# Reading a nanobody interface, one mutation at a time

Our target is a tRNA nuclease CdiA C-terminal domain-containing protein from Pseudomonas, possibly just one domain of it: MRINGELADVASPRTGSVGSVLMTINDKVKKQASSVVINLADSPLTINQVGDALSLKPVADLKTLYLMKNGEFKVIEVSKWQ

And here is the nanobody we start from: EVQLLESGGGEVQPGGSLRLSCAASGFTDPILGMSWYRQAPGKQREWVSTISIFMGPKYAESVKGRFTISRDNAKNTLYLQMSSLRAEDTAVYYCATNVLVKYRFGGEVDTYWGQGTLVTVKP

Co-folded model of the target and the binder:
């Protein structure tokens, strides 16, 4: 899909492992997506747990991460961490 | 000025149907998603359903198969078609809109709420 003219890829992980979610994000970026959407509705992880993990272990070449869980949303523009 | 106006609430018998509407106006920031929530007396507000720019409709388990969320972009209106209503569906139903507000270090998401519309399912 495209968001604001950029390729974005979507995943809906079930895992309780934040590391597994970061690996999923990295895999999607390697397939040339510059943005990733993670829907946590089926995961025990919170939006903040994933966001905090990304700040500790940034994913190279990721531009924007969209996080959603039920009615909640968070947007992280990773390029501004450089 | 941002406004969300819900309508369509009322009293219905068990097994009945209602269609809720939420008219949205005044949004200048990008909308990420629109949702329905509900709050029964003495209980915490609970999520019911969301439609977003990322994915198709999503539903709480308690309403799957009975409720349908939709959006009319021409009218800028969110709907909730409720069917097979039960006593436990009695609540004030709220429309919510999540918008992206851009700031320097990663965007912020603001949430706007309507005032709610009461749905009463008679015993």
């Amino acid at each position: 899909m495209r968001i604001n003219g950029e390729l974005a890829d979507v995943a809906s992980p079930r895992t309780g492992s934040v590391g597994s979610v970061l690996m999923t994000i990295n895999d999607k970026v390697k397939k040339q997506a510059s943005s990733v959407v993670i829907n946590l509705a089926d995961s025990p992880l919170t939006i903040n747990q994933v966001g905090d993990a990304l700040s500790l272990k940034p994913v190279a070449d990721l531009k924007t991460l969209y996080l959603m869980k039920n009615g909640e949303f968070k947007v992280i523009e990773v390029s501004k961490w450089q | 000025e941002v406004q969300l106006l819900e309508s369509g609430g009322g009293e219905v018998q068990p097994g009945g149907s209602l269609r809720l509407s939420c008219a949205a106006s005044g949004f200048t920031d990008p909308i990420l998603g629109m949702s329905w929530y509900r709050q029964a007396p003495g209980k915490q507000r609970e999520w019911v359903s969301t439609i977003s720019i990322f994915m198709g409709p999503k539903y709480a388990e308690s309403v799957k198969g009975r409720f349908t969320i939709s959006r009319d972009n021409a009218k800028n209106t969110l709907y909730l078609q409720m069917s097979s209503l039960r006593a436990e569906d009695t609540a004030v139903y709220y429309c919510a809109t999540n918008v992206l507000v851009k700031y320097r270090f990663g965007g912020e998401v603001d949430t706007y709420w309507g005032q709610g519309t009461l749905v009463t399912v008679k015993p």

Let's look at the site, numbering sequentially along each chain rather than by an antibody scheme. The target offers a surface of strands and adjoining loops. Its Phe73 is surrounded by the binder's Leu32 from CDR1, Thr50, Ser52 and Phe54 from CDR2, and Asn98 and Val109 from CDR3. From the binder's framework, Tyr37 hydrogen-bonds to the backbone of target Gly71, and Trp47 rests against target Asn70.

Keep in mind that every structure and effect on binding here is a computed guess, presumably reasonable, and none is measured. Each round makes a mutation in the best design so far, which we call the template.

## 1. N98D

Carrying N98D, the binder is predicted to be weaker than the template. Asn98 lies against target Phe73, whereas the aspartate cannot be placed with confidence. The two are nearly the same shape, so the likely trouble is a negative charge beside an aromatic ring.

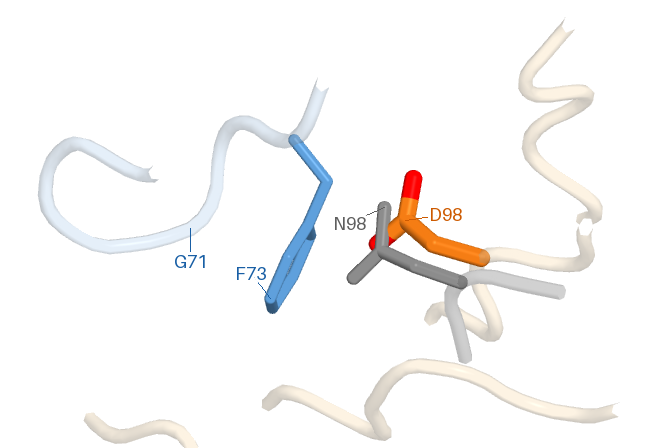
N98D near target Gly71 and Phe73, with the old side chain gray, the new one orange and target residues blue. Only one of the repeated predictions is pictured each time, with dashes for its possible hydrogen bonds; the text follows the consensus of the predictions, so the two can differ.

## 2. Y103F

We can annotate Y103F as affinity-neutral in the prediction. Neither ring makes lasting contact with the target from this CDR3 position, so the hydroxyl presumably has little to offer. We keep tyrosine.

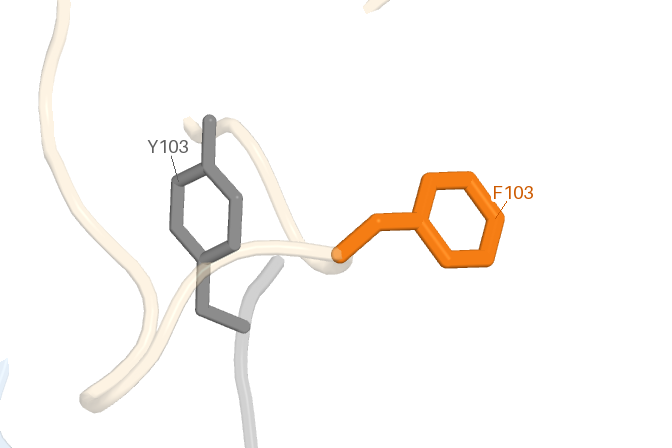
Y103F, with the old binder laid onto the new pose and no target residue near enough to draw.

## 3. K102Y

If the binder takes on K102Y, its engagement with the target is expected to be preserved. Lys102 in CDR3 only grazes target Asn4, while tyrosine lies against target Glu77 and hydrogen-bonds to it. Why no gain? Perhaps that bond merely replaces one with water. The template stays.

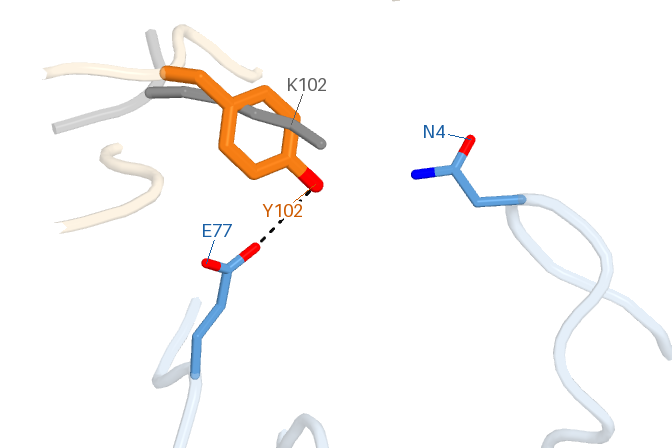
K102Y with target Asn4 and Glu77.

## 4. N98V

With N98V, predicted binding is no different from the template's. Valine keeps the contact with target Phe73, although binder Val109 loses its hold on target Phe73 and Lys74. Set beside the aspartate result, this suggests that the position accepts a compact, uncharged side chain. We stay with asparagine.

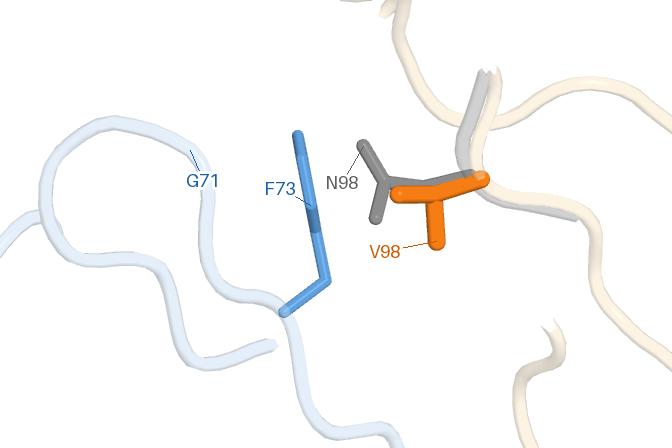
N98V with target Gly71 and Phe73.

## 5. S52F

The predicted label for S52F is strongly affinity-reducing. The binder's small serine sits right against target Phe73, and phenylalanine finds no well-defined position there. You might hope for the rings to stack, but there probably isn't room.

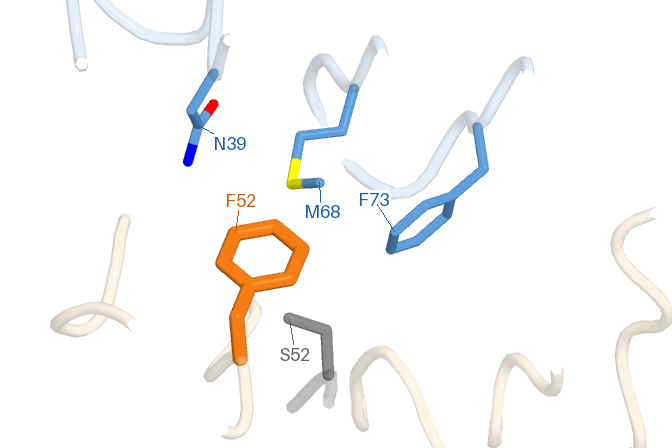
S52F with target Asn39, Met68 and Phe73.

## 6. S52V

If we give the binder S52V, its modelled engagement is impaired. Where serine meets target Phe73, valine has no clear placement. The penalty is smaller than for phenylalanine, which fits a tight space where even a branched side chain is too much.

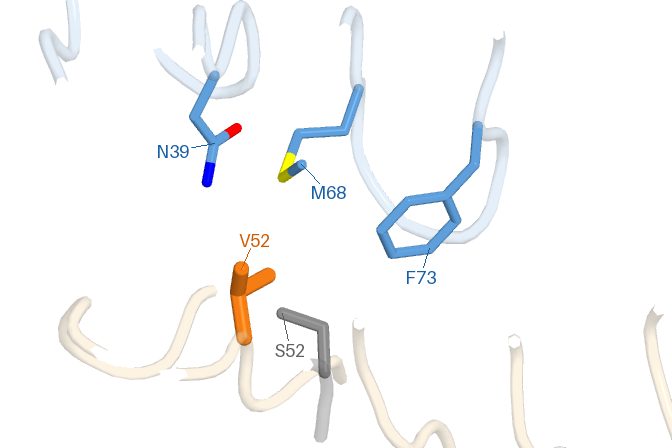
S52V with target Asn39, Met68 and Phe73.

## 7. G107I

Carrying G107I, the binder is predicted to be stronger than the template. Gly107 in CDR3 hardly reaches target Val75 and Glu77; isoleucine settles against both. Elsewhere, binder Thr50 gains a hydrogen bond to the target's Gly71 backbone, and binder Leu100 and Val109 pick up target Tyr66 and Val75, respectively. The added hydrocarbon plausibly covers exposed surface and steadies the loop. We carry G107I forward.

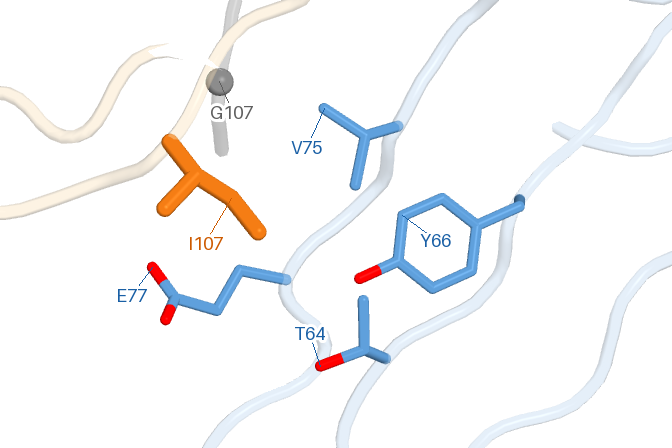
G107I with target Thr64, Tyr66, Val75 and Glu77.

## 8. G106A

Next door, G106A is computed to be affinity-neutral. Glycine brushes target Glu77, and alanine only brushes Glu77 and Lys80. A methyl group here apparently buries too little to matter, so glycine stays.

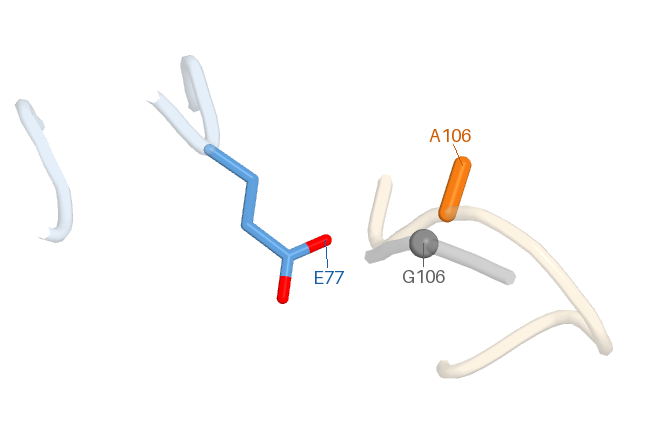
G106A with target Glu77.

## 9. L100F

If the binder takes on L100F, we expect its engagement to be impaired. Leu100 in CDR3 nestles among target Asn4, Tyr66 and Val75, while the position of phenylalanine is uncertain. Both are hydrophobic, so the likely problem is fitting a larger, flat ring into that space.

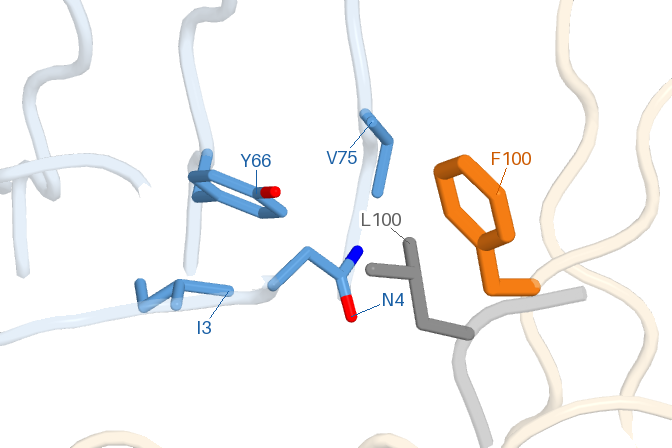
L100F with target Ile3, Asn4, Tyr66 and Val75.

## 10. T50N

With T50N, we have a weaker predicted binder than the template. Thr50 touches target Gly71 and Phe73 and hydrogen-bonds to the Gly71 backbone. Asparagine merely skims target Met68 and Gly71, and binder Ser52 loses Phe73 as well. Threonine seems suited to doing both jobs, with a hydroxyl for bonding and a methyl for packing.

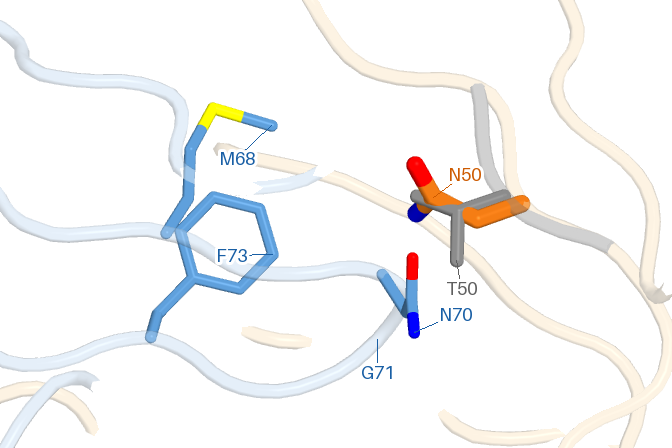
T50N with target Met68, Asn70, Gly71 and Phe73.

## 11. M55V

Our annotation for M55V is affinity-enhancing, as modelled. Methionine and valine both rest on target Asn39 from CDR2, and binder Lys58 now meets target Ala41. These contacts don't clearly explain the gain, though a shorter, less flexible side chain may cost less to hold in place. M55V joins the template.

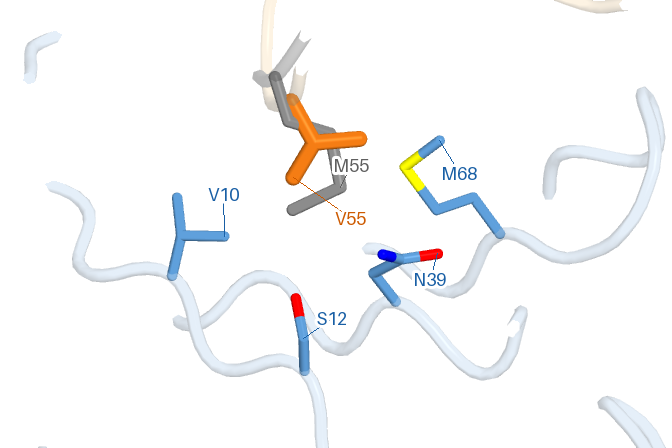
M55V with target Val10, Ser12, Asn39 and Met68.

## 12. E108F

If we introduce E108F, predicted engagement is preserved. Glutamate and phenylalanine alike make only glancing contact with target Val75, so this CDR3 position seems largely indifferent to their chemistry. We keep glutamate.

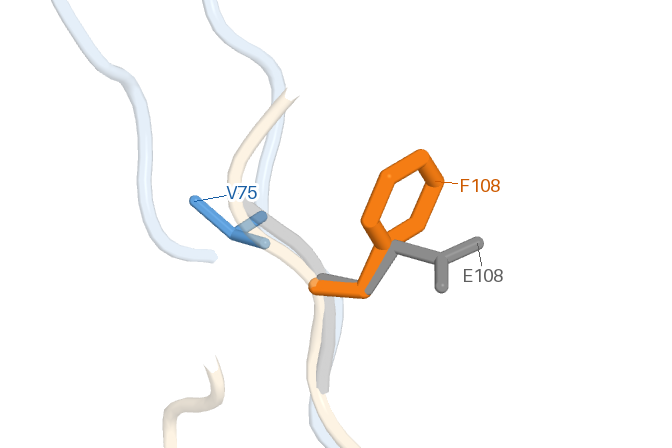
E108F with target Val75.

## 13. K58A

Carrying K58A, the binder is computed to be stronger than the template. Lys58 in CDR2 leans on target Ala41; alanine has no stable contact, but binder Val55 now reaches target Met68. Removing a long, charged side chain may let the loop sit more snugly. K58A goes into the template.

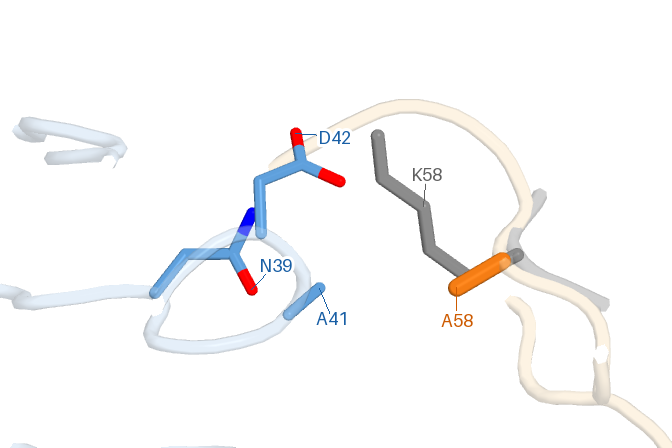
K58A with target Asn39, Ala41 and Asp42.

## 14. S52D

The prediction marks S52D as affinity-reducing. Aspartate keeps serine's contact with target Phe73 and adds Met68, but binder Val55 loses Met68. As with valine and phenylalanine, extra bulk is a likely cause, and burying a charge among nonpolar groups may add to the cost.

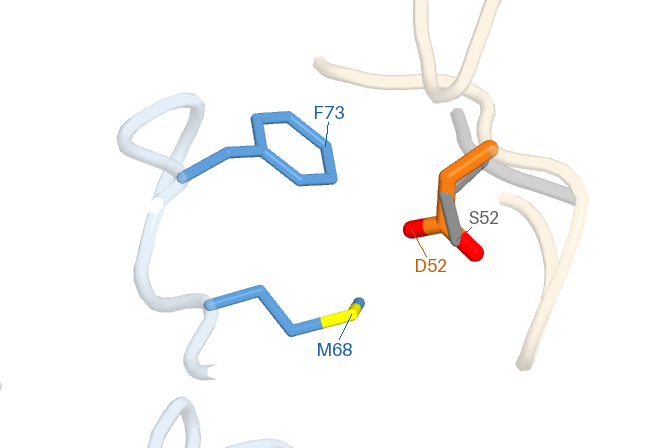
S52D with target Met68 and Phe73.

## 15. D29G

If the binder takes on D29G, its engagement is expected to hold steady. Neither residue makes consistent target contact from this spot in CDR1, which probably explains the indifference. The template is unchanged.

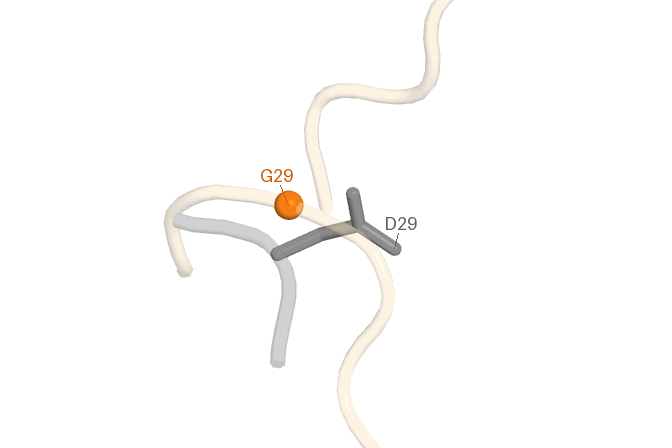
D29G, with no target residue close enough to draw.

## 16. F105M

With F105M, the binder is predicted to be about as strong as the template. Phe105 in CDR3 hydrogen-bonds through its backbone to target Lys80. Methionine only grazes that lysine, while binder Leu100 gains contact with target Asn4. The changes may offset each other, and we keep phenylalanine.

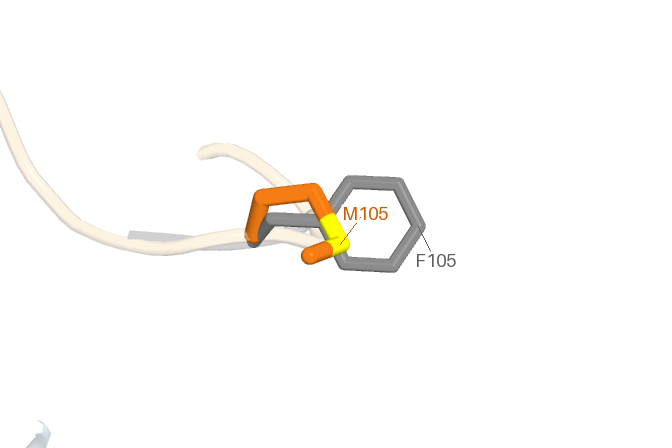
F105M, with no target residue within drawing range.

## 17. V55N

For V55N, the computed annotation is strongly affinity-reducing. Val55 touches target Asn39 and Met68. Asparagine stays against Asn39 and even hydrogen-bonds to it, but lets go of Met68. The polar bond apparently cannot make up for losing nonpolar character here.

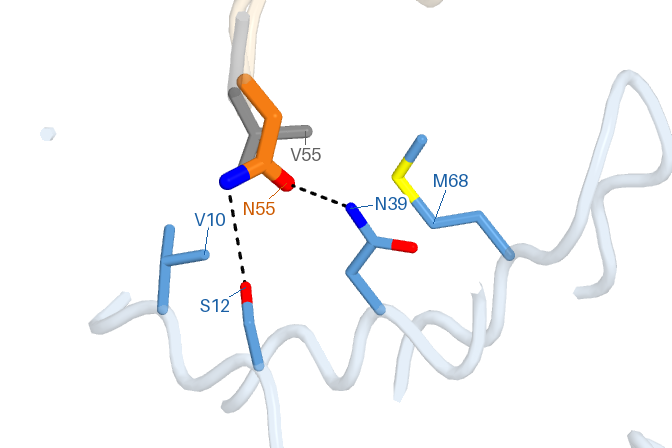
V55N with target Val10, Ser12, Asn39 and Met68.

## 18. V55W

If we put in V55W, predicted engagement is severely impaired. Tryptophan keeps target Asn39 and Met68, spreads onto Val10, Ala11 and Val37, and hydrogen-bonds to Ser12. But notice that binder Thr50 loses its bond to the target's Gly71 backbone. The big ring may win its contacts by pushing CDR2 out of place.

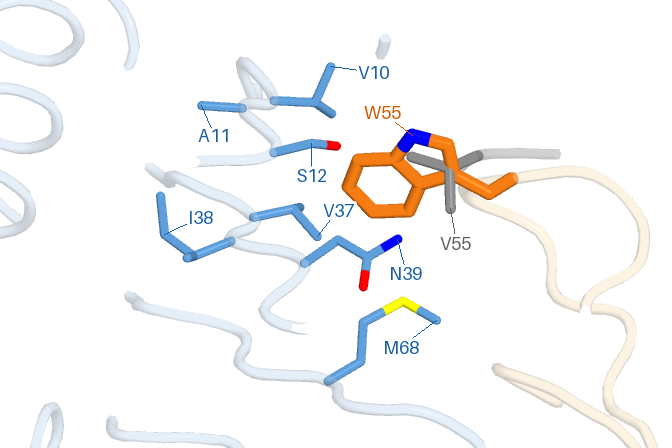
V55W with target Val10, Ala11, Ser12, Val37, Asn39 and Met68.

## 19. I53V

Carrying I53V, the binder is predicted to be no different from the template. Both side chains sit at the edge of contact with target Met1, so trimming this CDR2 residue presumably costs little. Isoleucine stays.

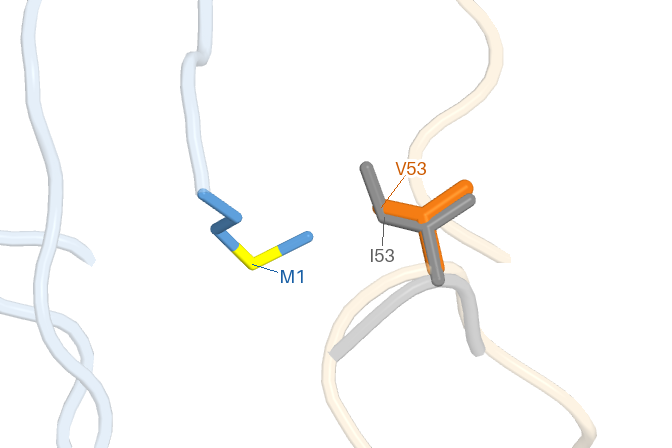
I53V with target Met1.

## What this target wants

The best design combines G107I, M55V and K58A: EVQLLESGGGEVQPGGSLRLSCAASGFTDPILGMSWYRQAPGKQREWVSTISIFVGPAYAESVKGRFTISRDNAKNTLYLQMSSLRAEDTAVYYCATNVLVKYRFGIEVDTYWGQGTLVTVKP

It is predicted to bind far better than the starting nanobody, although confidence in its modelled interface is moderate.

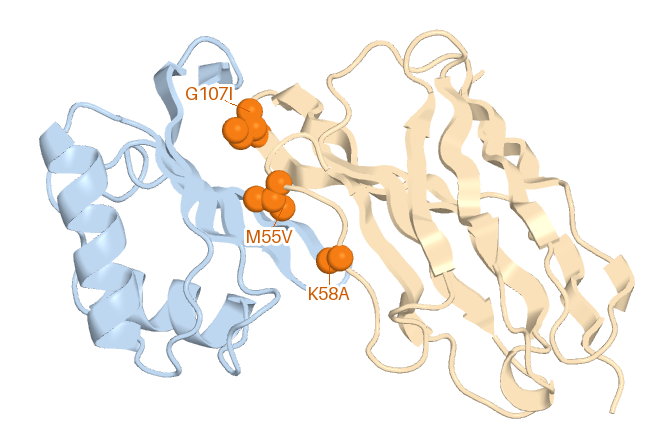
The whole final complex, with the target pale blue, the binder pale orange and side chains that differ from the start as orange spheres.

So what do the predictions favor? First, a close, uncharged fit around target Phe73. On the binder, that means threonine at 50, bonding to the target's Gly71 backbone, a small serine at 52, and asparagine or valine at 98. Binder Leu32, Tyr37, Trp47 and Phe54 also line this region, though no round tests them.

Second, they favor aliphatic side chains of the right size: binder Val55 against target Asn39 and Met68, binder Leu100 against target Tyr66 and Val75, and binder Ile107 against target Val75 and Glu77, with the untested Val109 alongside. At binder position 58, alanine is preferred to lysine. The substitutions tried at 29, 53, 102, 103, 105, 106 and 108 make little difference.

Finally, the predictions argue against enlarging binder position 52, placing aspartate beside target Phe73, putting asparagine at binder positions 50 or 55, or forcing an aromatic ring into 55 or 100. An extra contact or hydrogen bond is no guarantee of a gain, so always ask what the rest of the interface gives up to make it.